# Fitting an antibody to ribosomal protein L38e

The starting design is an antibody Fv, a VH chain paired with a VL chain, and it has no well-defined position on its target, the 50S ribosomal protein L38e from the Asgard group. Every structure and binding effect described here is a prediction, and none has been measured.

Target sequence: MPSEITKDRLEEIIQLTIDQNGELRTKRHKGDIKLKFRTKKKLYTIKLPLKEAEAIINDLSSKIDVVGFS

Starting design: VH: QVQLVQSGAEVKKPGASVKVSCKASGYISPLATINWVRQAPGQGLEWMGWILVSTGATNYAQKVQGRVTMTADTSTSTAYMDLRSLRSDDTAVYYCARRVLSLSPGGVSAMDVWGQGTTVTVSS VL: DIVMTQTPLSLSVTPGQPASISCKSSQSLEVSFGHQRLYWYLQKPGQPPQLLIYEASNRFSGVPDRFSGSGSGTDFTLKISRVEAEDVGIYYCMQDNGKTSTFGQGTKVEIK

Modelled complex:
């Protein structure tokens, strides 16, 4: 069951995803990237401006499995 | 406003161990890593490894793999680097540095805050 | 392992003159979206290193605009347009691929 989050929970959800050996999937839209954090039983989502999302993806690429990047 | 304050100088004999502490004053994101970098006298900077504060996950430089243990105590905001089986060529200044993730357009993901350094001298 | 090679290893510069430092990596430092995982540090005498340039070309907060970084892939350059006495120290390039970090050998900059 997807759960859309705001930026104030992003750090929490990143930590949860790392702790559970989860996955990060991304979907590019016009001007934005949707980040999808797959944990054991929940999918957390957030849409961010392109530059913010790019920086986060690059920071996480060695710490979380990035799957289905598009 | 974050500062990293390291423990004081150490003098050790070959074969001993040293444990250097790095205490943060102020907020450190649980997603930050604490990196350890050393510098032998008259030499360049050598990265030793990092610890991810939130999980305790580590990655060590190959040259020190098997001799180093990095830990963090979140209740005291203190990271530790324990180097064992010391040799004379471990004589160096040891620095800790934090690296944060970029969570906003103004954020910088880099080793931006460094401790003052801890001199470790290994001599007979 | 990524090898970082700096040239020159030593510079002696007349005040007010430019300086240029080259950093070459054994592998491309480009990551997704064209970002370059290349960083420049200055270590002034008796001090810990301080960040100058992040991601190849961005000046860190408080760094004077006489410092500029450029390059991509495997070739990077730090330029100081007019060297001042306070710029004396050892300059390091560093790669940070998220798993490991590697410093170049350092470039000592002196005033003659």
């Amino acid at each position: 069951m997807p759960s859309e989050i705001t930026k104030d929970r992003l750090e929490e959800i990143i930590q949860l995803t790392i702790d559970q050996n989860g996955e990060l999937r991304t979907k590019r839209h016009k001007g934005d990237i949707k980040l999808k954090f797959r944990t054991k039983k929940k999918l957390y989502t957030i849409k961010l401006p392109l530059k913010e999302a790019e920086a986060i993806i690059n920071d996480l690429s060695s710490k979380i499995d990035v799957v289905g990047f598009s | 406003q974050v500062q990293l304050v390291q423990s004081g100088a150490e003098v050790k004999k070959p074969g001993a161990s040293v444990k250097v502490s790095c205490k943060a004053s102020g907020y450190i994101s649980p997603l930050a890593t604490i990196n350890w970098v050393r510098q032998a006298p008259g030499q360049g900077l050598e990265w030793m490894g990092w610890i991810l504060v939130s999980t305790g996950a580590t990655n060590y430089a190959q040259k020190v793999q098997g001799r180093v243990t990095m830990t963090a105590d979140t209740s005291t905001s203190t990271a530790y680097m324990d180097l064992r089986s010391l040799r004379s060529d471990d004589t160096a200044v040891y620095y800790c540095a934090r690296r944060v993730l970029s969570l906003s357009p103004g954020g910088v993901s880099a080793m931006d805050v460094w401790g003052q350094g801890t001199t470790v001298t290994v001599s007979s | 392992d990524i090898v970082m090679t700096q040239t020159p290893l030593s510079l002696s510069v007349t005040p007010g003159q430019p300086a240029s430092i080259s950093c070459k990596s054994s592998q491309s430092l480009e990551v997704s979206f064209g970002h370059q995982r290349l960083y420049w540090y200055l270590q002034k005498p008796g001090q810990p290193p301080q960040l100058l340039i992040y991601e190849a070309s961005n000046r860190f907060s408080g760094v004077p605009d006489r410092f500029s970084g450029s390059g991509s892939g495997t070739d990077f350059t730090l330029k100081i347009s007019r060297v001042e006495a306070e710029d004396v120290g050892i300059y390091y390039c560093m790669q940070d691929n998220g798993k490991t970090s590697t410093f170049g050998q350092g470039t000592k900059v002196e005033i003659k």

Residues are numbered sequentially along each chain, not by an antibody scheme. Each mutant is made from, and compared with, the best design so far, called the current lead.

## 1. VH L31N/L52V

Introducing VH L31N/L52V lowers the predicted affinity. A leucine in CDR-H1 becomes polar, and another in CDR-H2 gets shorter. Less hydrophobic surface may be the reason, but neither design settles into a position reliable enough to check. The starting design remains the current lead.

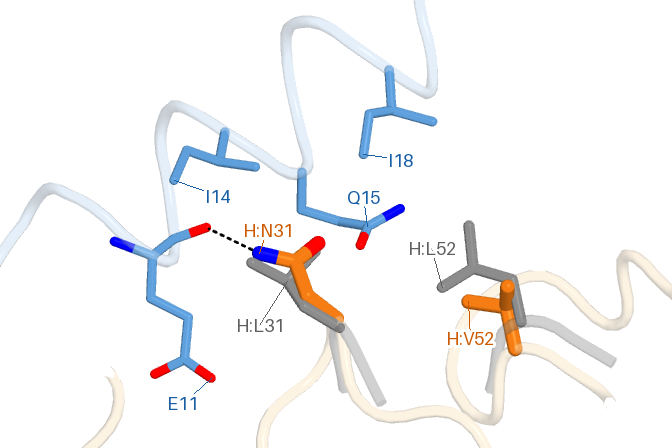
VH L31N/L52V, with old side chains in gray, new ones in orange, and target residues E11, I14, Q15 and I18 in blue. In every panel, a dashed line is a polar contact in that particular model; the text counts only contacts that most of the models share.

## 2. VL V31I

The expected effect of VL V31I on affinity is essentially nil. Isoleucine adds a carbon to this branched CDR-L1 side chain, and the antibody's placement stays uncertain. The edit is not kept.

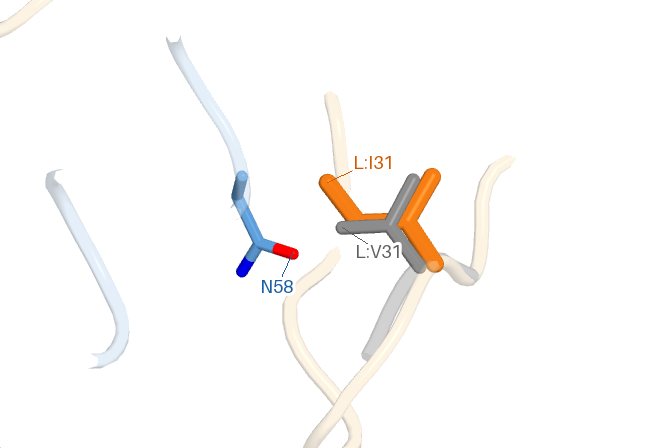
VL V31I beside the target's N58.

## 3. VH T55V

VH T55V yields a mutant predicted to grip about as firmly as the current lead. Valine replaces threonine's hydroxyl with a methyl group in CDR-H2. This mutant can be placed on the target, with VH V55 against the target's I18 and D19, but that brings no clear gain, so the current lead stands.

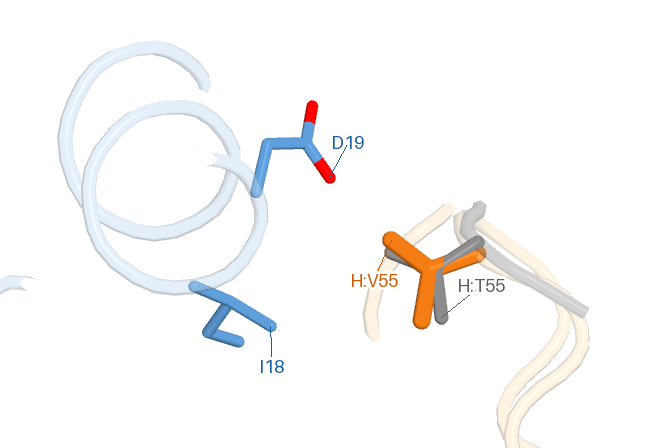
VH T55V with the target's I18 and D19.

## 4. VL V31I/S32P/N97V

The combination VL V31I/S32P/N97V is strongly favorable for predicted binding. Unlike the starting design, this mutant has a definite position. In CDR-L1, VL I31 rests against N58 and S61 on a target helix, and VL P32 meets I57 of the same helix. VL V97, in CDR-L3, only grazes the target's S61.

Proline restricts the backbone and offers a nonpolar ring, so it may shape the loop while covering a hydrophobic side chain. VL V31I made no difference alone, but the share of each edit in the combination is unknown. All three go forward in the new current lead.

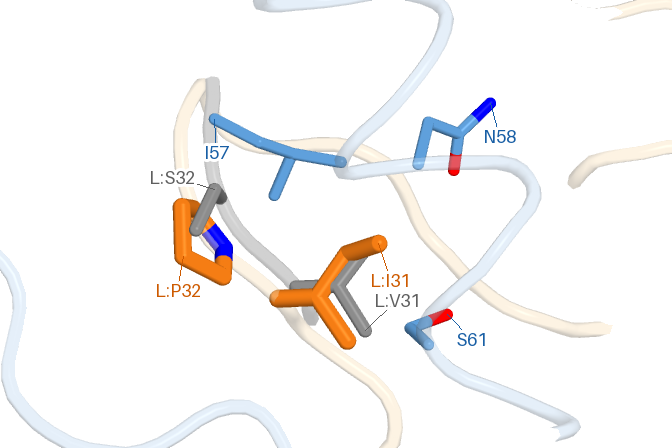
VL V31I/S32P near the target's I57, N58 and S61, with the earlier binder laid onto the mutant's pose.

## 5. VL G98S

Introducing VL G98S leaves the predicted affinity about where it is. The CDR-L3 glycine makes a backbone-to-backbone hydrogen bond with the target's S61. Serine loses that bond and just brushes the target's S61 and S62, while neighboring VL K99 gains contact with the target's I64. Loss and gain may cancel, and the edit is set aside.

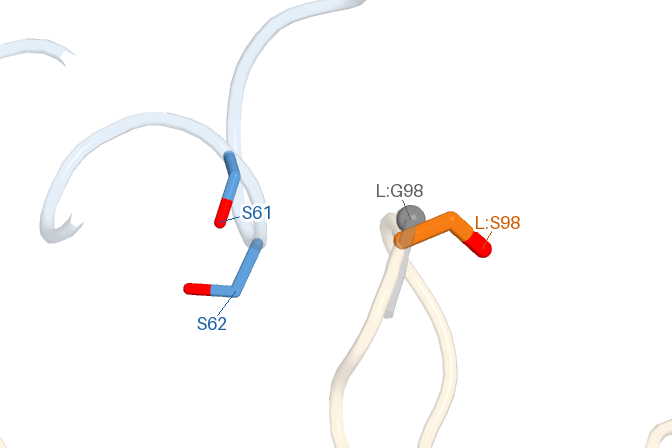
VL G98S with the target's S61 and S62.

## 6. VH S104T/S109D with VL K99L

The computed effect of VH S104T/S109D with VL K99L is detrimental. VL K99, in CDR-L3, forms a salt bridge with the target's D65 and a hydrogen bond with its N21. Leucine lies against the target's K63 and I64 but can make neither polar link.

In CDR-H3, VH T104 loses the serine's faint contacts. VH D109 gains a salt bridge with the target's K63, yet brings negative charge close to its D59. Nearby, VH L103 loses contact with the target's I14 and L60. These costs seem to outweigh the gains, including new hydrogen bonds from VL R37, though no single edit can be blamed. None is kept.

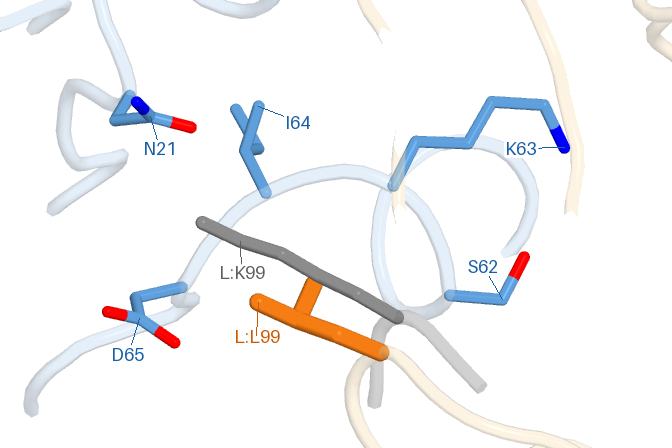
VL K99L among the target's N21, S62, K63, I64 and D65.

## 7. VH L31G

VH L31G gives a mutant predicted to hold the target far less firmly than the current lead. The CDR-H1 leucine lies across the target's E11 and Q15, one helical turn apart. With glycine, the antibody no longer has a reliable placement. Removing the side chain probably takes away a support and may also loosen the loop. Leucine stays.

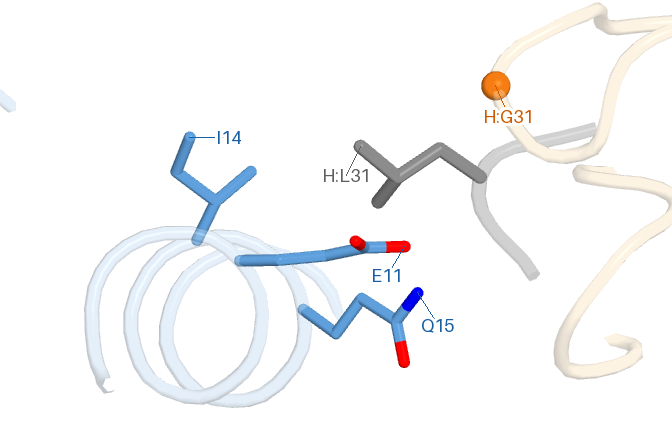
VH L31G with the target's E11, I14 and Q15.

## 8. VH L31W/T33R/S102L

The set VH L31W/T33R/S102L is strongly unfavorable for modelled binding. In the current lead, VH L31 meets the target's E11 and Q15, VH T33 sits against its K63, and VH S102 in CDR-H3 hydrogen-bonds to its D59.

Tryptophan may be too bulky, arginine would bring positive charge toward a lysine, and leucine lacks serine's hydroxyl. The mutant cannot be placed with confidence, so these remain possibilities. All three edits are dropped.

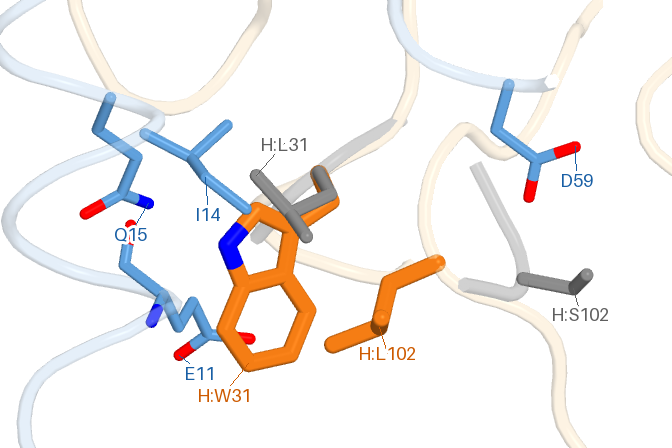
VH L31W/S102L laid onto the current lead's pose, with the target's E11, I14, Q15 and D59.

## 9. VH T55V with VL G98K

Introducing VH T55V together with VL G98K raises the predicted affinity. Valine lies against the target's Q15 and D19, just as threonine does, but the rest of CDR-H2 engages more closely. VH L52 reaches the target's Q15, and VH A57 meets its I18 and D19. Meanwhile, VH L31 loses touch with the target's Q15, and VL K98 gives up glycine's backbone bond, only skimming the target's S61 and S62.

A snugger CDR-H2 is a plausible explanation. Still, VH T55V alone was neutral in the starting design, so the credit stays with the pair. This mutant becomes the current lead.

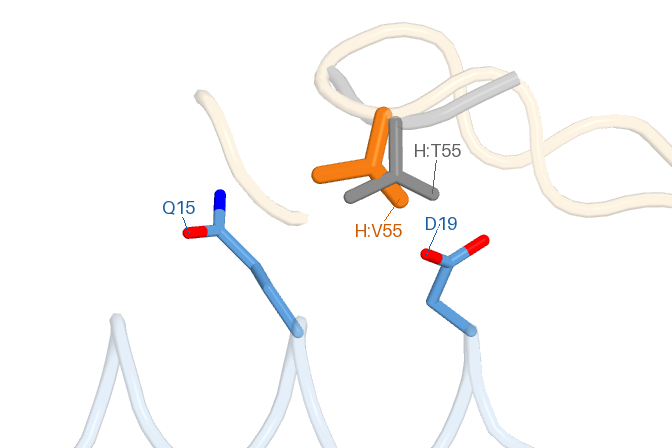
VH T55V with the target's Q15 and D19.

## 10. VH V55A/S102Y

The expected effect of VH V55A/S102Y on affinity is severely detrimental. Alanine hardly reaches the target's Q15 and D19, which valine covers. Tyrosine keeps the backbone hydrogen bond to the target's D59 and adds contact with its A55 and N58.

Elsewhere, however, VH P30 loses its backbone hydrogen bond to the target's Q15, and VH L101 parts from the target's K63. The large ring may shift the antibody, the small alanine may weaken CDR-H2's hold, or both. Neither edit goes forward.

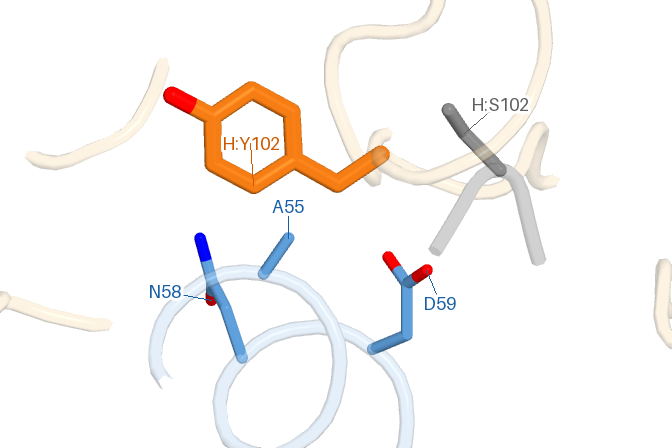
VH S102Y with the target's A55, N58 and D59.

## 11. VL F33Q/K98N

VL F33Q/K98N yields a mutant with a far weaker predicted grip than the current lead. VL F33, in CDR-L1, nestles among the target's I33, L50, E54 and F69, a mostly hydrophobic patch suited to an aromatic ring. Of these, glutamine retains only E54. VL position 98 makes only glancing contact before and after, and some VH contacts also disappear.

Leaving that patch uncovered is the likelier cause, although the edits are not tested separately. Both are discarded.

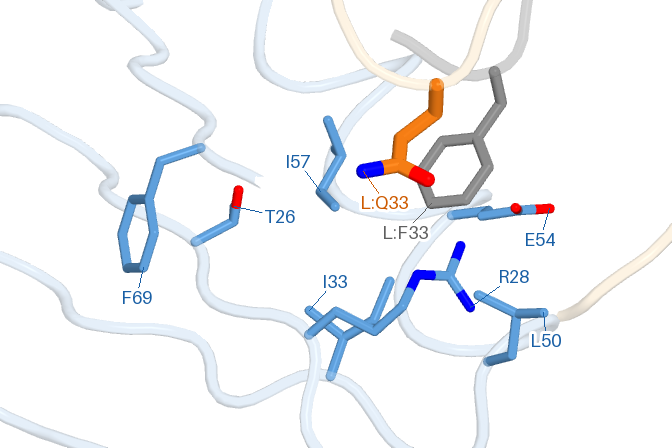
VL F33Q with target residues including I33, L50, E54 and F69.

## 12. VH R99L

The edit VH R99L is favorable for predicted binding. This CDR-H3 arginine hydrogen-bonds to the target's S62, but holds its positive charge near the target's K63. Leucine gives up the bond and only lightly touches that lysine, while VH S109 gains a hydrogen bond to the target's D59. Relieving the repulsion appears to be worth more than the lost bond. The mutant takes over as the current lead.

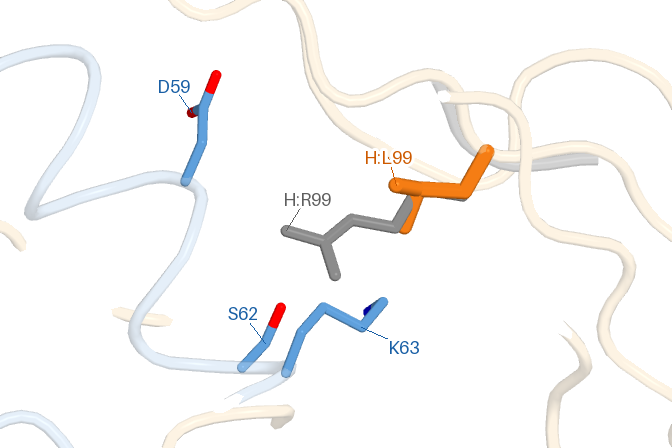
VH R99L with the target's D59, S62 and K63.

## 13. VH S54H with VL D96H

Introducing VH S54H and VL D96H lowers the computed affinity. In CDR-H2, serine's hydrogen bond to the target's Q15 gives way to a faint touch from histidine. In CDR-L3, VL H96 stays against the target's S62 and adds hydrogen bonds to its S62 and K63.

Those new bonds are evidently not enough. The lost serine bond may matter more, as may the removal of a negative charge near a lysine, but the contacts do not settle it. The current lead is unchanged.

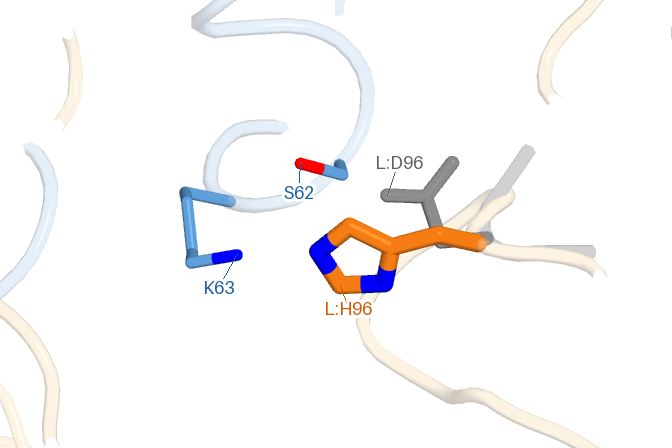
VL D96H with the target's S62 and K63.

## 14. VH L101M

No real effect on affinity is expected from VH L101M. The CDR-H3 leucine rests on the target's D59 and K63. Methionine keeps K63 and trades D59 for the target's I18, while VH S102 adds a hydrogen bond to that same D59. Either hydrophobic side chain seems to serve, and leucine is retained.

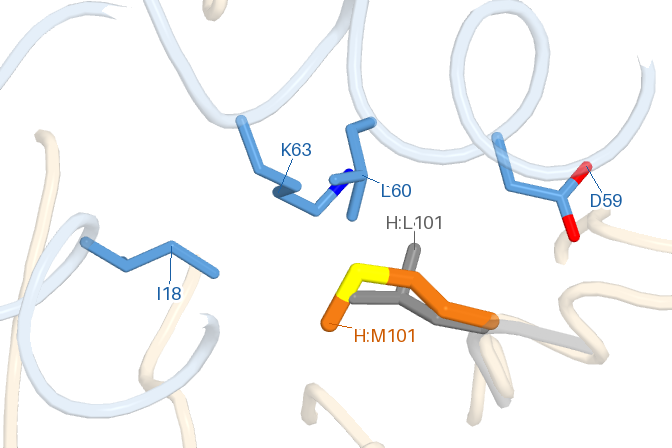
VH L101M with the target's I18, D59, L60 and K63.

## 15. VL I31L

VL I31L produces a mutant predicted to bind about as firmly as the current lead. Both isomers sit against the target's N58 and S61, suggesting that the exact branching matters little. VL P32 loses contact with the target's I57 at no evident cost. The edit is not adopted.

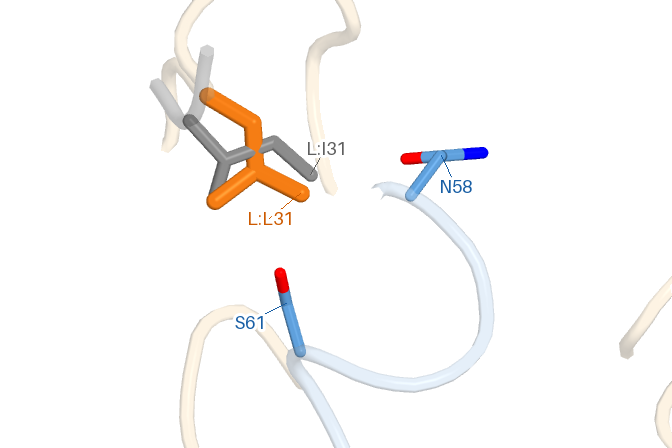
VL I31L with the target's N58 and S61.

## What this target wants from a binder

The best design is mutant 12, which carries VH T55V/R99L and VL V31I/S32P/N97V/G98K. It has a confidently modelled interface and is predicted to bind far better than the starting design.

Final design: VH: QVQLVQSGAEVKKPGASVKVSCKASGYISPLATINWVRQAPGQGLEWMGWILVSVGATNYAQKVQGRVTMTADTSTSTAYMDLRSLRSDDTAVYYCARLVLSLSPGGVSAMDVWGQGTTVTVSS VL: DIVMTQTPLSLSVTPGQPASISCKSSQSLEIPFGHQRLYWYLQKPGQPPQLLIYEASNRFSGVPDRFSGSGSGTDFTLKISRVEAEDVGIYYCMQDVKKTSTFGQGTKVEIK

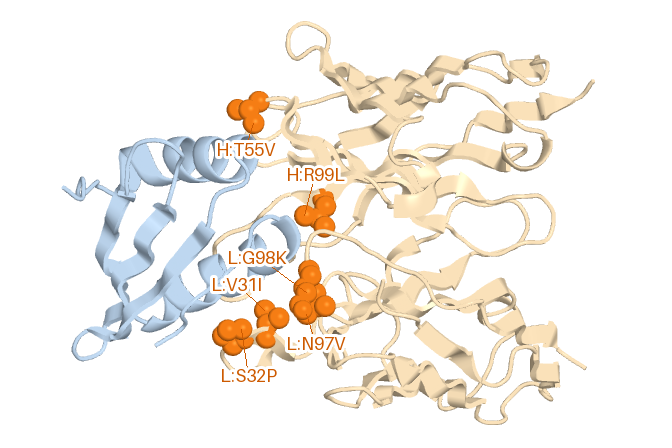
The whole final complex, with the target in pale blue, the binder in pale orange, and side chains that differ from the start as orange spheres.

The predictions favor a binder that spans two target helices. Along the helix bearing E11, Q15, I18 and D19, they favor medium-sized hydrophobic side chains at VH L31, L52 and V55, with a small hydrogen-bonding residue at VH S54. The evidence is most direct for VH L31.

Around the target's D59 and K63 on the other helix, they favor uncharged leucine over arginine at VH 99, leucine or methionine at VH 101, and a small serine at VH 102. VH L103 bridges the helices, touching the target's I14, I56 and L60.

On the VL side, the favored arrangement has isoleucine or leucine at 31, proline at 32, and an aromatic ring at 33 for the target's I33, L50 and F69. VL H35 and R37 supply hydrogen bonds around the target's N58, and VL K99 offers a positive charge to its D65.

The predictions argue against removing the VH L31 side chain or placing positive charge next to the target's K63. With less certainty, because those edits came in groups, they also disfavor bulk at VH 102, alanine at VH 55, a polar residue at VL 33, and losing the lysine at VL 99.